User: The target is an ArsR family transcriptional regulator from Kiloniella, possibly just one domain of it: MKIDNFDKAILRLLQENSRLKSDSIAEQVGLSATACQRRIKRLRDMGAIEREIAVINPDLSTHQLTLIVQVVIERCHAEMLDRLTAQFLAEPEIQQCYNVTGAFDFLLIVTAENMTSYDRFTKRVFFDNPAIQEFTTTVVMENVKRGLELPI

The starting minibinder is: MSKLEEFIEWAEQIVAEARELVGDDSRVRRDEEGLEEPSSPREYAAVEELGDDVRITVVYYTDSGELIEVTLRVEDGRATVTHRRLKED

Predicted complex (target, then binder):
């Protein structure tokens, strides 16, 4: 996927505010409005802009708790790992899931309404899956920084 | 209720329920006692204190017959809960 310095400048602006109008972006990066609009369309069409989402005020969510969970699995062949990953992908409470190289296998960011609902989640998702040998739970006390921006 | 207080309350509730299943086997220790029977896991509960650090461990059988170890660690204002499946031999 090849992008030039104008494309990078456009992407930096859109990462901060995707509602910016193309003629405002064009003025800031030094393009004509038409050239900027064509570049933005191309960046979307080629997948350089993966998706566009609204970031909702978290106070509106019923899930006010965030748990960070470290998961250790039993050694298993690739098919079982794929099945576990698919299960994690399907769970709405699992906001993020990372397969890592450390002393544990997965790091999960889990949201829950309260600890009682989290407890039920662990029984349904972790205890019911024999591939999971261990999981360690910590609670997020404060969301100090939570973003998706990438340096480019 | 603060998020930390809710988390600790949850951990204490888990420990309390597991201790009722096991019976009163609480002990205060200054080292790693309470996990000293790895070759013959069975239900027990242990409390270990070292300075300001506290570790509570409960090992119990679930209704489905699985042996589970739950460990609450509190150290320097940090708290974690670990659930681990134990193998019987």
């Amino acid at each position: 996927m090849k992008i030039d310095n104008f494309d990078k400048a456009i992407l930096r602006l859109l990462q901060e505010n995707s509602r910016l109008k193309s003629d405002s972006i064009a003025e800031q990066v030094g393009l004509s409005a038409t050239a900027c609009q064509r570049r933005i369309k191309r960046l979307r069409d080629m997948g350089a802009i993966e998706r566009e989402i609204a970031v909702i005020n978290p106070d509106l969510s019923t899930h006010q708790l965030t748990l960070i969970v470290q998961v250790v699995i039993e050694r298993c062949h690739a098919e079982m790992l794929d099945r576990l990953t698919a299960q994690f992908l399907a769970e709405p409470e699992i906001q993020q899931c990372y397969n890592v190289t450390g002393a544990f296998d997965f790091l999960l960011i889990v949201t829950a309404e309260n600890m009682t609902s989290y407890d039920r989640f662990t029984k349904r998702v972790f205890f019911d899956n024999p591939a999971i040998q261990e999981f360690t739970t910590t609670v997020v006390m404060e969301n100090v920084k939570r973003g998706l921006e990438l340096p480019i | 209720m603060s998020k930390l207080e809710e988390f600790i309350e949850w951990a204490e509730q888990i420990v309390a329920e597991a201790r009722e299943l096991v019976g009163d086997d609480s002990r205060v220790r200054r080292d790693e006692e309470g996990l000293e029977e790895p070759s013959s896991p069975r239900e027990y509960a242990a409390v270990e204190e070292l300075g300001d650090d506290v570790r509570i461990t409960v090992v119990y059988y679930t209704d489905s017959g699985e042996l589970i170890e739950v460990t609450l660690r509190v150290e320097d204002g940090r708290a974690t809960v670990t659930h681990r499946r134990l193998k019987e031999d």

Where do they meet?

Expert: The binder's fifth strand pairs with the target strand running from Q133 to T137. The binder's first helix lays E6, F7 and W10 over a largely hydrophobic target patch around M115, Y118 and V139. All structures here are model-generated, and their binding effects are computed, not measured. Each trial is compared with the best design so far, the parent sequence.

User: Do E6F and V81S leave binding intact?

Expert: No, they greatly impair predicted binding. Binder E6 touches target N114 and M115 and hydrogen bonds to the M115 backbone. Phenylalanine cannot form that bond and rests on target L65 instead, while binder F7 loses much of its packing. S81 keeps the strand pairing, but either change could be responsible.

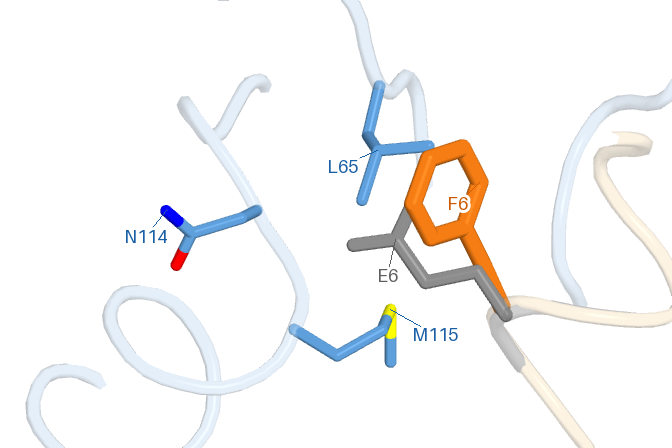
E6F near target L65, N114 and M115, with the old side chain gray, the new one orange and target residues blue. Only one of the repeated predictions is pictured each time, with dashes for its possible hydrogen bonds; some don't hold up in repeat predictions, and the text doesn't count them.

User: Are E66Q, A79V and R85Y bad news for binding?

Expert: Neither good nor bad, by prediction, so the parent sequence stays. Binder R85 hydrogen bonds to the target backbone at F126, F127, N129 and I132. Tyrosine keeps the bonds to F126 and F127 and packs against I132 and Q133. Binder Q66 reaches the backbone of target D128, perhaps compensating, while position 79 remains peripheral.

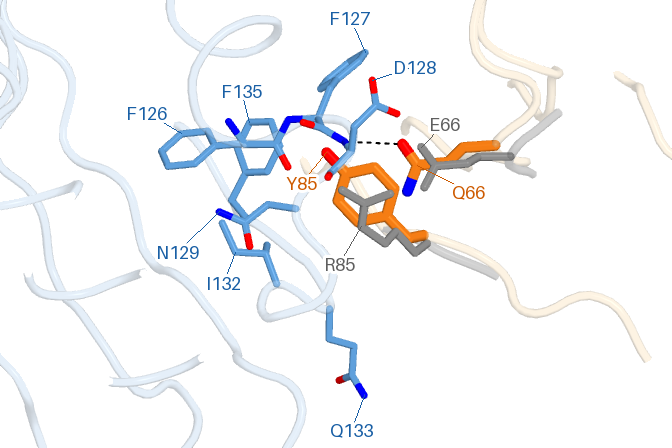
R85Y and E66Q beside target F126, F127, D128 and I132.

User: Do W10V and V81H tighten or loosen the modelled complex?

Expert: They loosen it greatly, and the binder can no longer be placed reliably, so there are no new contacts to interpret. Binder W10 normally covers target M115, Y118 and T137 and hydrogen bonds to D119. Valine is probably too small and cannot supply that bond, though histidine may also fit poorly in the pairing strand.

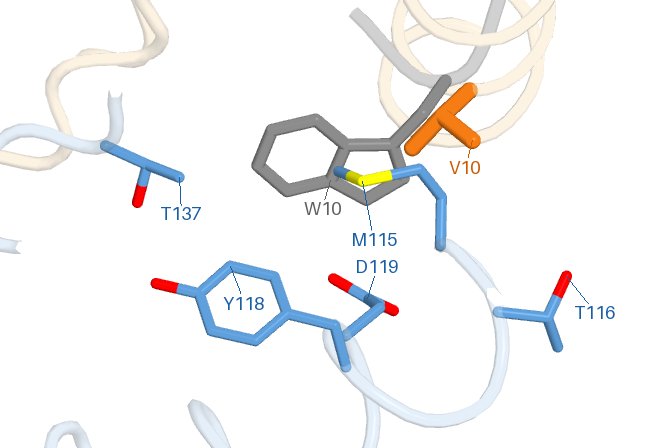
W10V with target M115, Y118, D119 and T137.

User: Suppose I introduce A79V and R85H. What happens to binding?

Expert: Predicted binding stays put, as does the parent sequence. Binder V79 only grazes target T138. Histidine at 85 retains hydrogen bonds to the target backbone at F127 and I132, along with the pairing to Q133. Like tyrosine, it seems an adequate polar substitute for arginine.

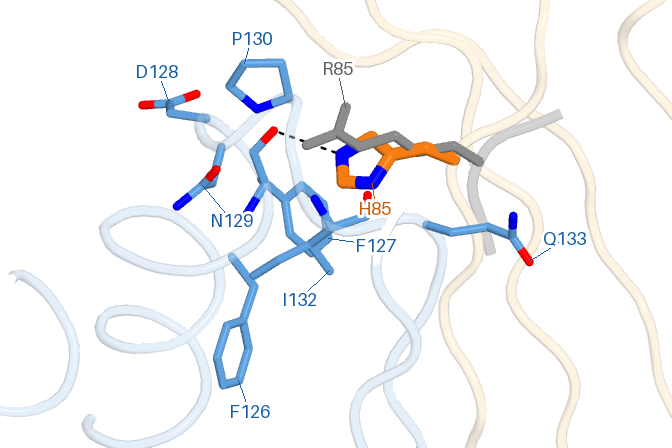
R85H beside target F127, N129, I132 and Q133.

User: Are I68R and T80S likely to hurt the interaction?

Expert: No, they are predicted to help, and both enter the parent sequence. In the binder's fourth strand, I68 hardly reaches target F127, whereas the longer arginine packs against it and hydrogen bonds to its backbone. Binder S80 gives up threonine's packing on target T138, and binder R85 loses some backbone bonds. R68 is the plausible source of the gain, but it is not tested alone.

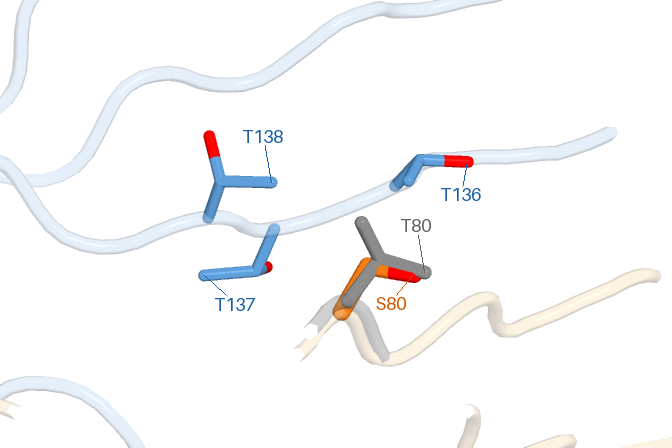
T80S opposite target T136, T137 and T138.

User: Do E6W, Y60L and R85W leave binding intact?

Expert: No, predicted binding is badly impaired. Like phenylalanine, tryptophan at binder position 6 trades target M115 for L65. Binder W85 packs on target F127 and F135 but loses arginine's bonds to the N129 and I132 backbone, and L60 loses tyrosine's faint touch on target F127. Exchanging hydrogen bonds for aromatic bulk may be the problem.

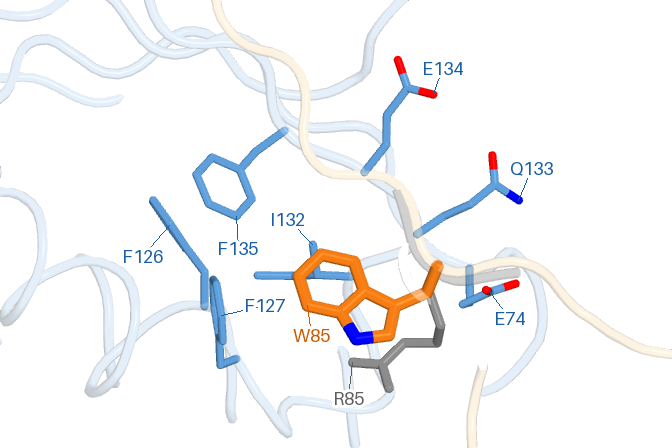
R85W near target F127, I132, Q133 and F135.

User: Are K3P, P41N and H83N bad news?

Expert: No, they are good news for predicted binding, and all join the parent sequence. Binder position 3 moves from target M141 to L65, and proline may suit the start of the helix. Binder E6 adds packing on target L65 and N114, although binder R68 loses its backbone bond. N83 keeps histidine's contacts with target F127 and F135, and position 41 stays off the interface. No single change can be credited.

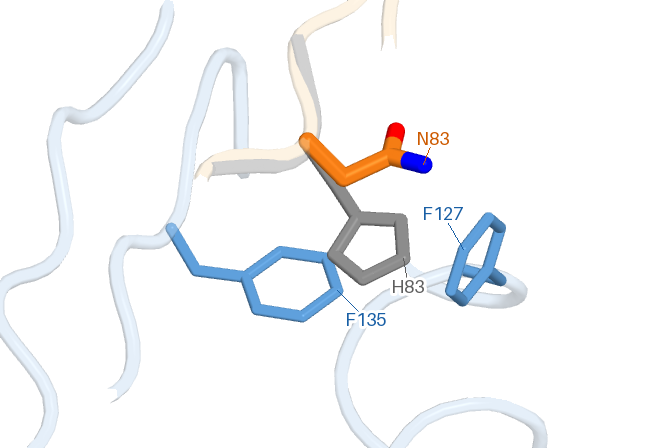
H83N against target F127 and F135.

User: Do F7L, W10Y and V81L tighten or loosen the modelled complex?

Expert: They loosen it sharply. Binder F7 spans target M115, T137, T138 and V139, but leucine reaches only V139. Binder Y10 keeps the hydrogen bond to target D119 while losing Y118, and L81 still pairs with target T137. Shrinking both neighbouring aromatics may leave the patch poorly covered.

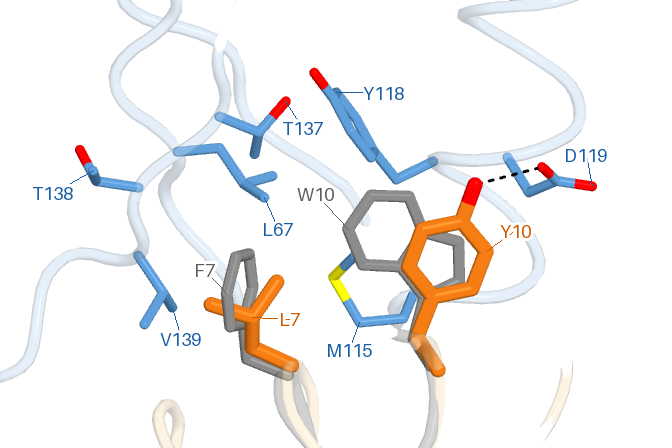
W10Y and F7L over target M115, Y118, D119 and V139.

User: What happens to binding if I introduce F7L, A79G and T82D?

Expert: Predicted binding decreases steeply. Binder L7 again holds only target V139, and binder E6 loses its bond to target M115. D82 keeps threonine's hydrogen bond to target T136 but brings a negative charge close to target E134. Glycine at 79 barely alters the contacts, though it may weaken the binder's strand.

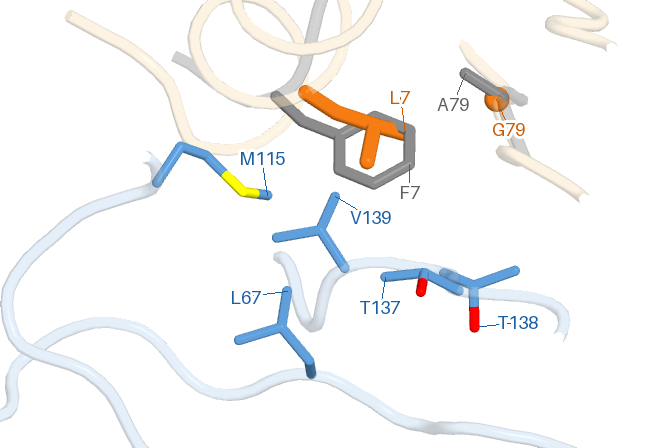
F7L and A79G near target M115, T137, T138 and V139.

User: Are E6Q, W10Y and V81L likely to hurt the interaction?

Expert: No, the predicted interaction stays about the same, and the changes are not kept. Binder Q6 merely brushes target M115, so glutamate's backbone bond seems dispensable here. Binder Y10 covers target M115 and Y118 and bonds to D119, much like tryptophan, while L81 preserves the pairing. Since W10Y and V81L are tolerated with F7 present, F7L becomes the main suspect in their earlier loss.

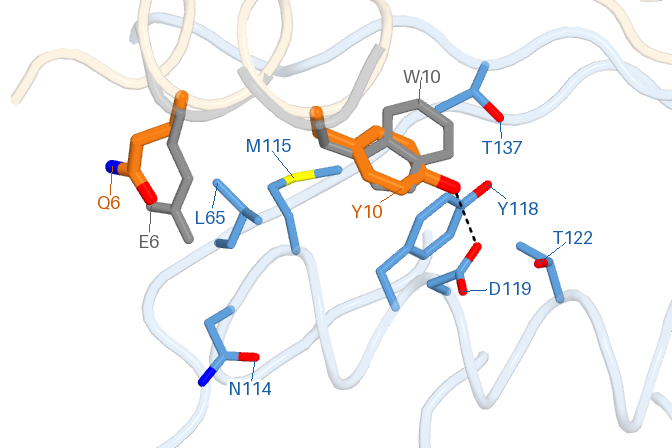
W10Y and E6Q near target N114, M115, Y118 and D119.

User: Do F7L, T62S and S64D leave binding intact?

Expert: No, they severely impair predicted binding. Binder positions 62 and 64 have no lasting target contact beforehand, and afterwards D64 only skims target F127. Leucine at 7 once more lets go of target M115, T137 and T138, and binder E6 loses its backbone bond.

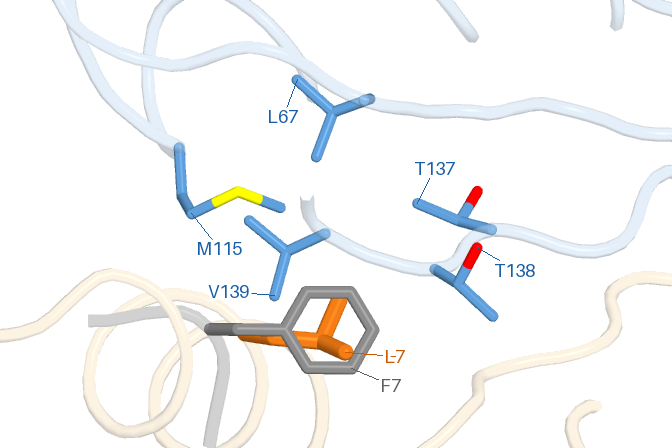
F7L facing target L67, M115, T137 and V139.

User: Are F7L and T62S, without S64D, bad news?

Expert: Yes, very bad news for predicted binding, so the loss does not require S64D. Binder S62 even gains packing on target F127, while L7 shows the same retreat to target V139. The common thread suggests that phenylalanine's broad ring bridges the target's helix and strand in a way leucine cannot.

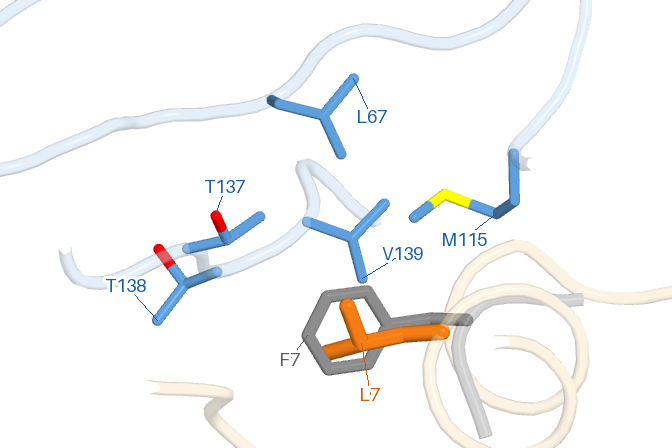
F7L with target M115, T137, T138 and V139.

User: Do S64D and K87P tighten or loosen the modelled complex?

Expert: Neither; it is essentially unchanged, and the parent sequence stands. Both binder positions lie in loops, with no persistent target contact before or after. Binder K87 forms a salt bridge with target E74 in the starting design, but that is already absent from the parent sequence.

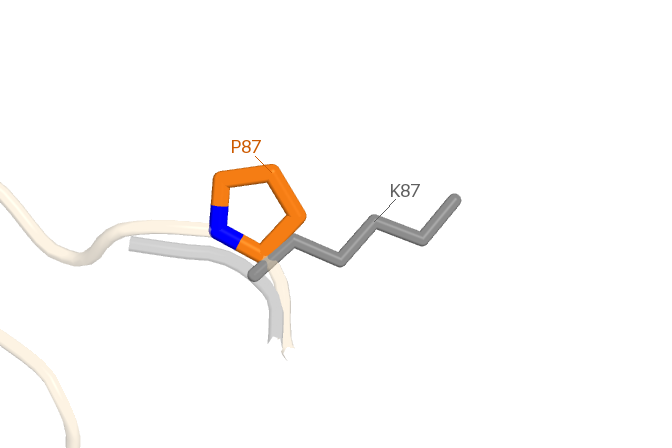
K87P, with no target residue close enough to draw.

User: Suppose I introduce I14V and V81L. What happens to binding?

Expert: Predicted binding holds steady, and neither change is carried forward. Binder position 14 only grazes target D119 with either side chain. Position 81 binds target T137 through its backbone, which leucine does as well as valine, and the side chain remains hydrophobic.

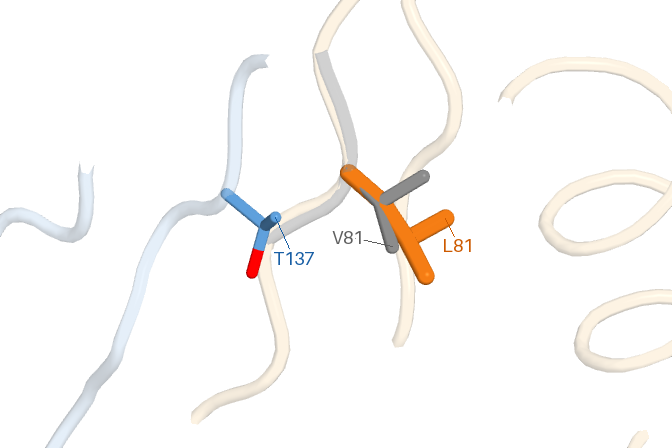
V81L opposite target T137.

User: Are F7I, V81A and R85K likely to hurt the interaction?

Expert: Yes, they are predicted to hurt it badly. Isoleucine at 7, like leucine, touches only target V139. In this parent sequence, binder R85 forms a salt bridge with target E74 and bonds to the P130 and I132 backbone. Lysine has the same charge but retains only the strand pairing with target Q133. Binder A81 also stays paired. The losses at 7 and 85 could both contribute.

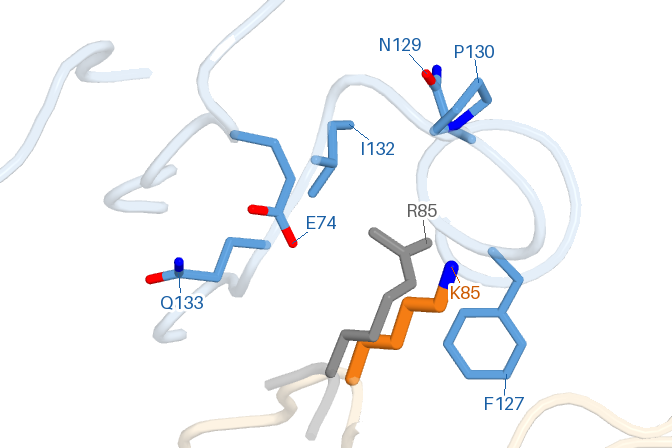
R85K near target E74, P130, I132 and Q133.

User: Do L4A, E6R and R84Q leave binding intact?

Expert: No, they impair predicted binding. Binder A4 still touches target M141, and Q84 still packs on target E134, though without a complementary charge. Binder R6 gives up glutamate's packing and backbone bond, scarcely reaching target M115. Glutamine loses those too without harm, so arginine's size or charge, or the other changes, may be responsible.

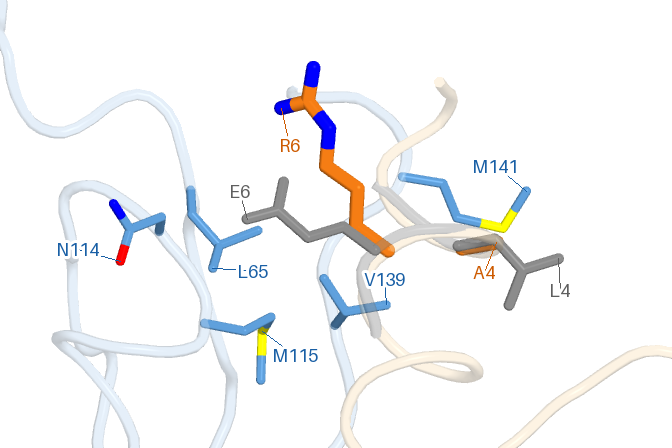
E6R and L4A near target L65, N114, M115 and M141.

User: Are W10I and R68Y bad news?

Expert: Yes, very bad news in the prediction. Binder I10 keeps only target M115, losing Y118 and the hydrogen bond to D119. Binder Y68 still packs on target F127 and adds a bond to the D128 backbone, although binder E66 now lies near that residue's like charge. Together with the valine result, this points towards a need for a polar aromatic at 10.

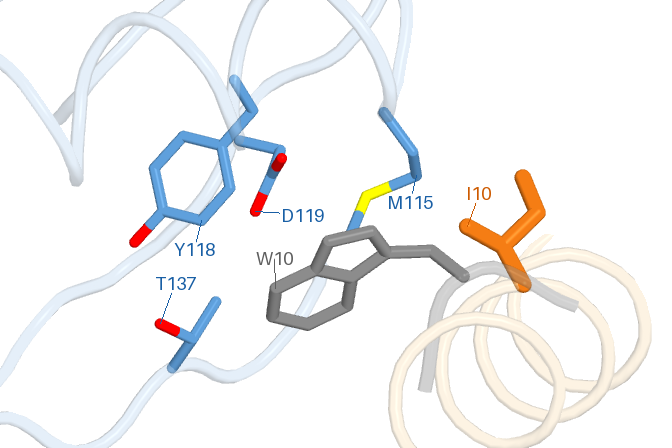
W10I with target M115, Y118, D119 and T137.

User: Do L4Y and R84K tighten or loosen the modelled complex?

Expert: Neither; it stays about the same, and the parent sequence is retained. Binder Y4 swaps leucine's packing on target M141 for light contact with V139 and M141, apparently at little cost. Binder K84 preserves both the positive charge and the packing on target E134.

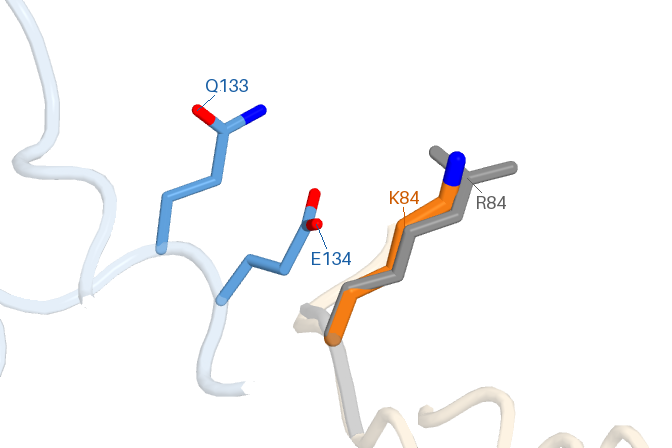
R84K beside target Q133 and E134.

User: Which design comes out best, and what does this target want?

Expert: The best predicted binder, with a confidently modelled interface, adds K3P, P41N, I68R, T80S and H83N to the start: MSPLEEFIEWAEQIVAEARELVGDDSRVRRDEEGLEEPSSNREYAAVEELGDDVRITVVYYTDSGELREVTLRVEDGRASVTNRRLKED

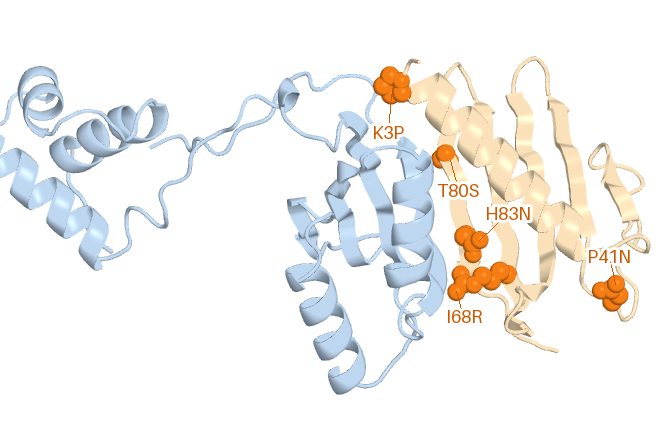
The final complex, with the target pale blue, the binder pale orange and side chains that differ from the start as orange spheres.

The predictions favor two aromatics on the binder's first helix: phenylalanine at 7, spanning target M115 and T137 to V139, and tryptophan or tyrosine at 10, covering target Y118 and bonding to D119. Binder position 6 does well with glutamate or glutamine.

They also favor keeping binder residues 81 to 85 paired with the target strand, with valine or leucine at 81, threonine at 82 and arginine or lysine at 84. Arginine at 85 reaches target E74 and the loop backbone, though tyrosine and histidine are tolerated in the starting design. The best design packs R68 and N83 against target F127.

Avoid aliphatic replacements at binder positions 7 and 10, and aromatics at 6. Arginine at 6, small or polar residues at 81, aspartate at 82, and lysine or tryptophan at 85 also warrant caution, although each accompanies other changes that could explain the predicted loss.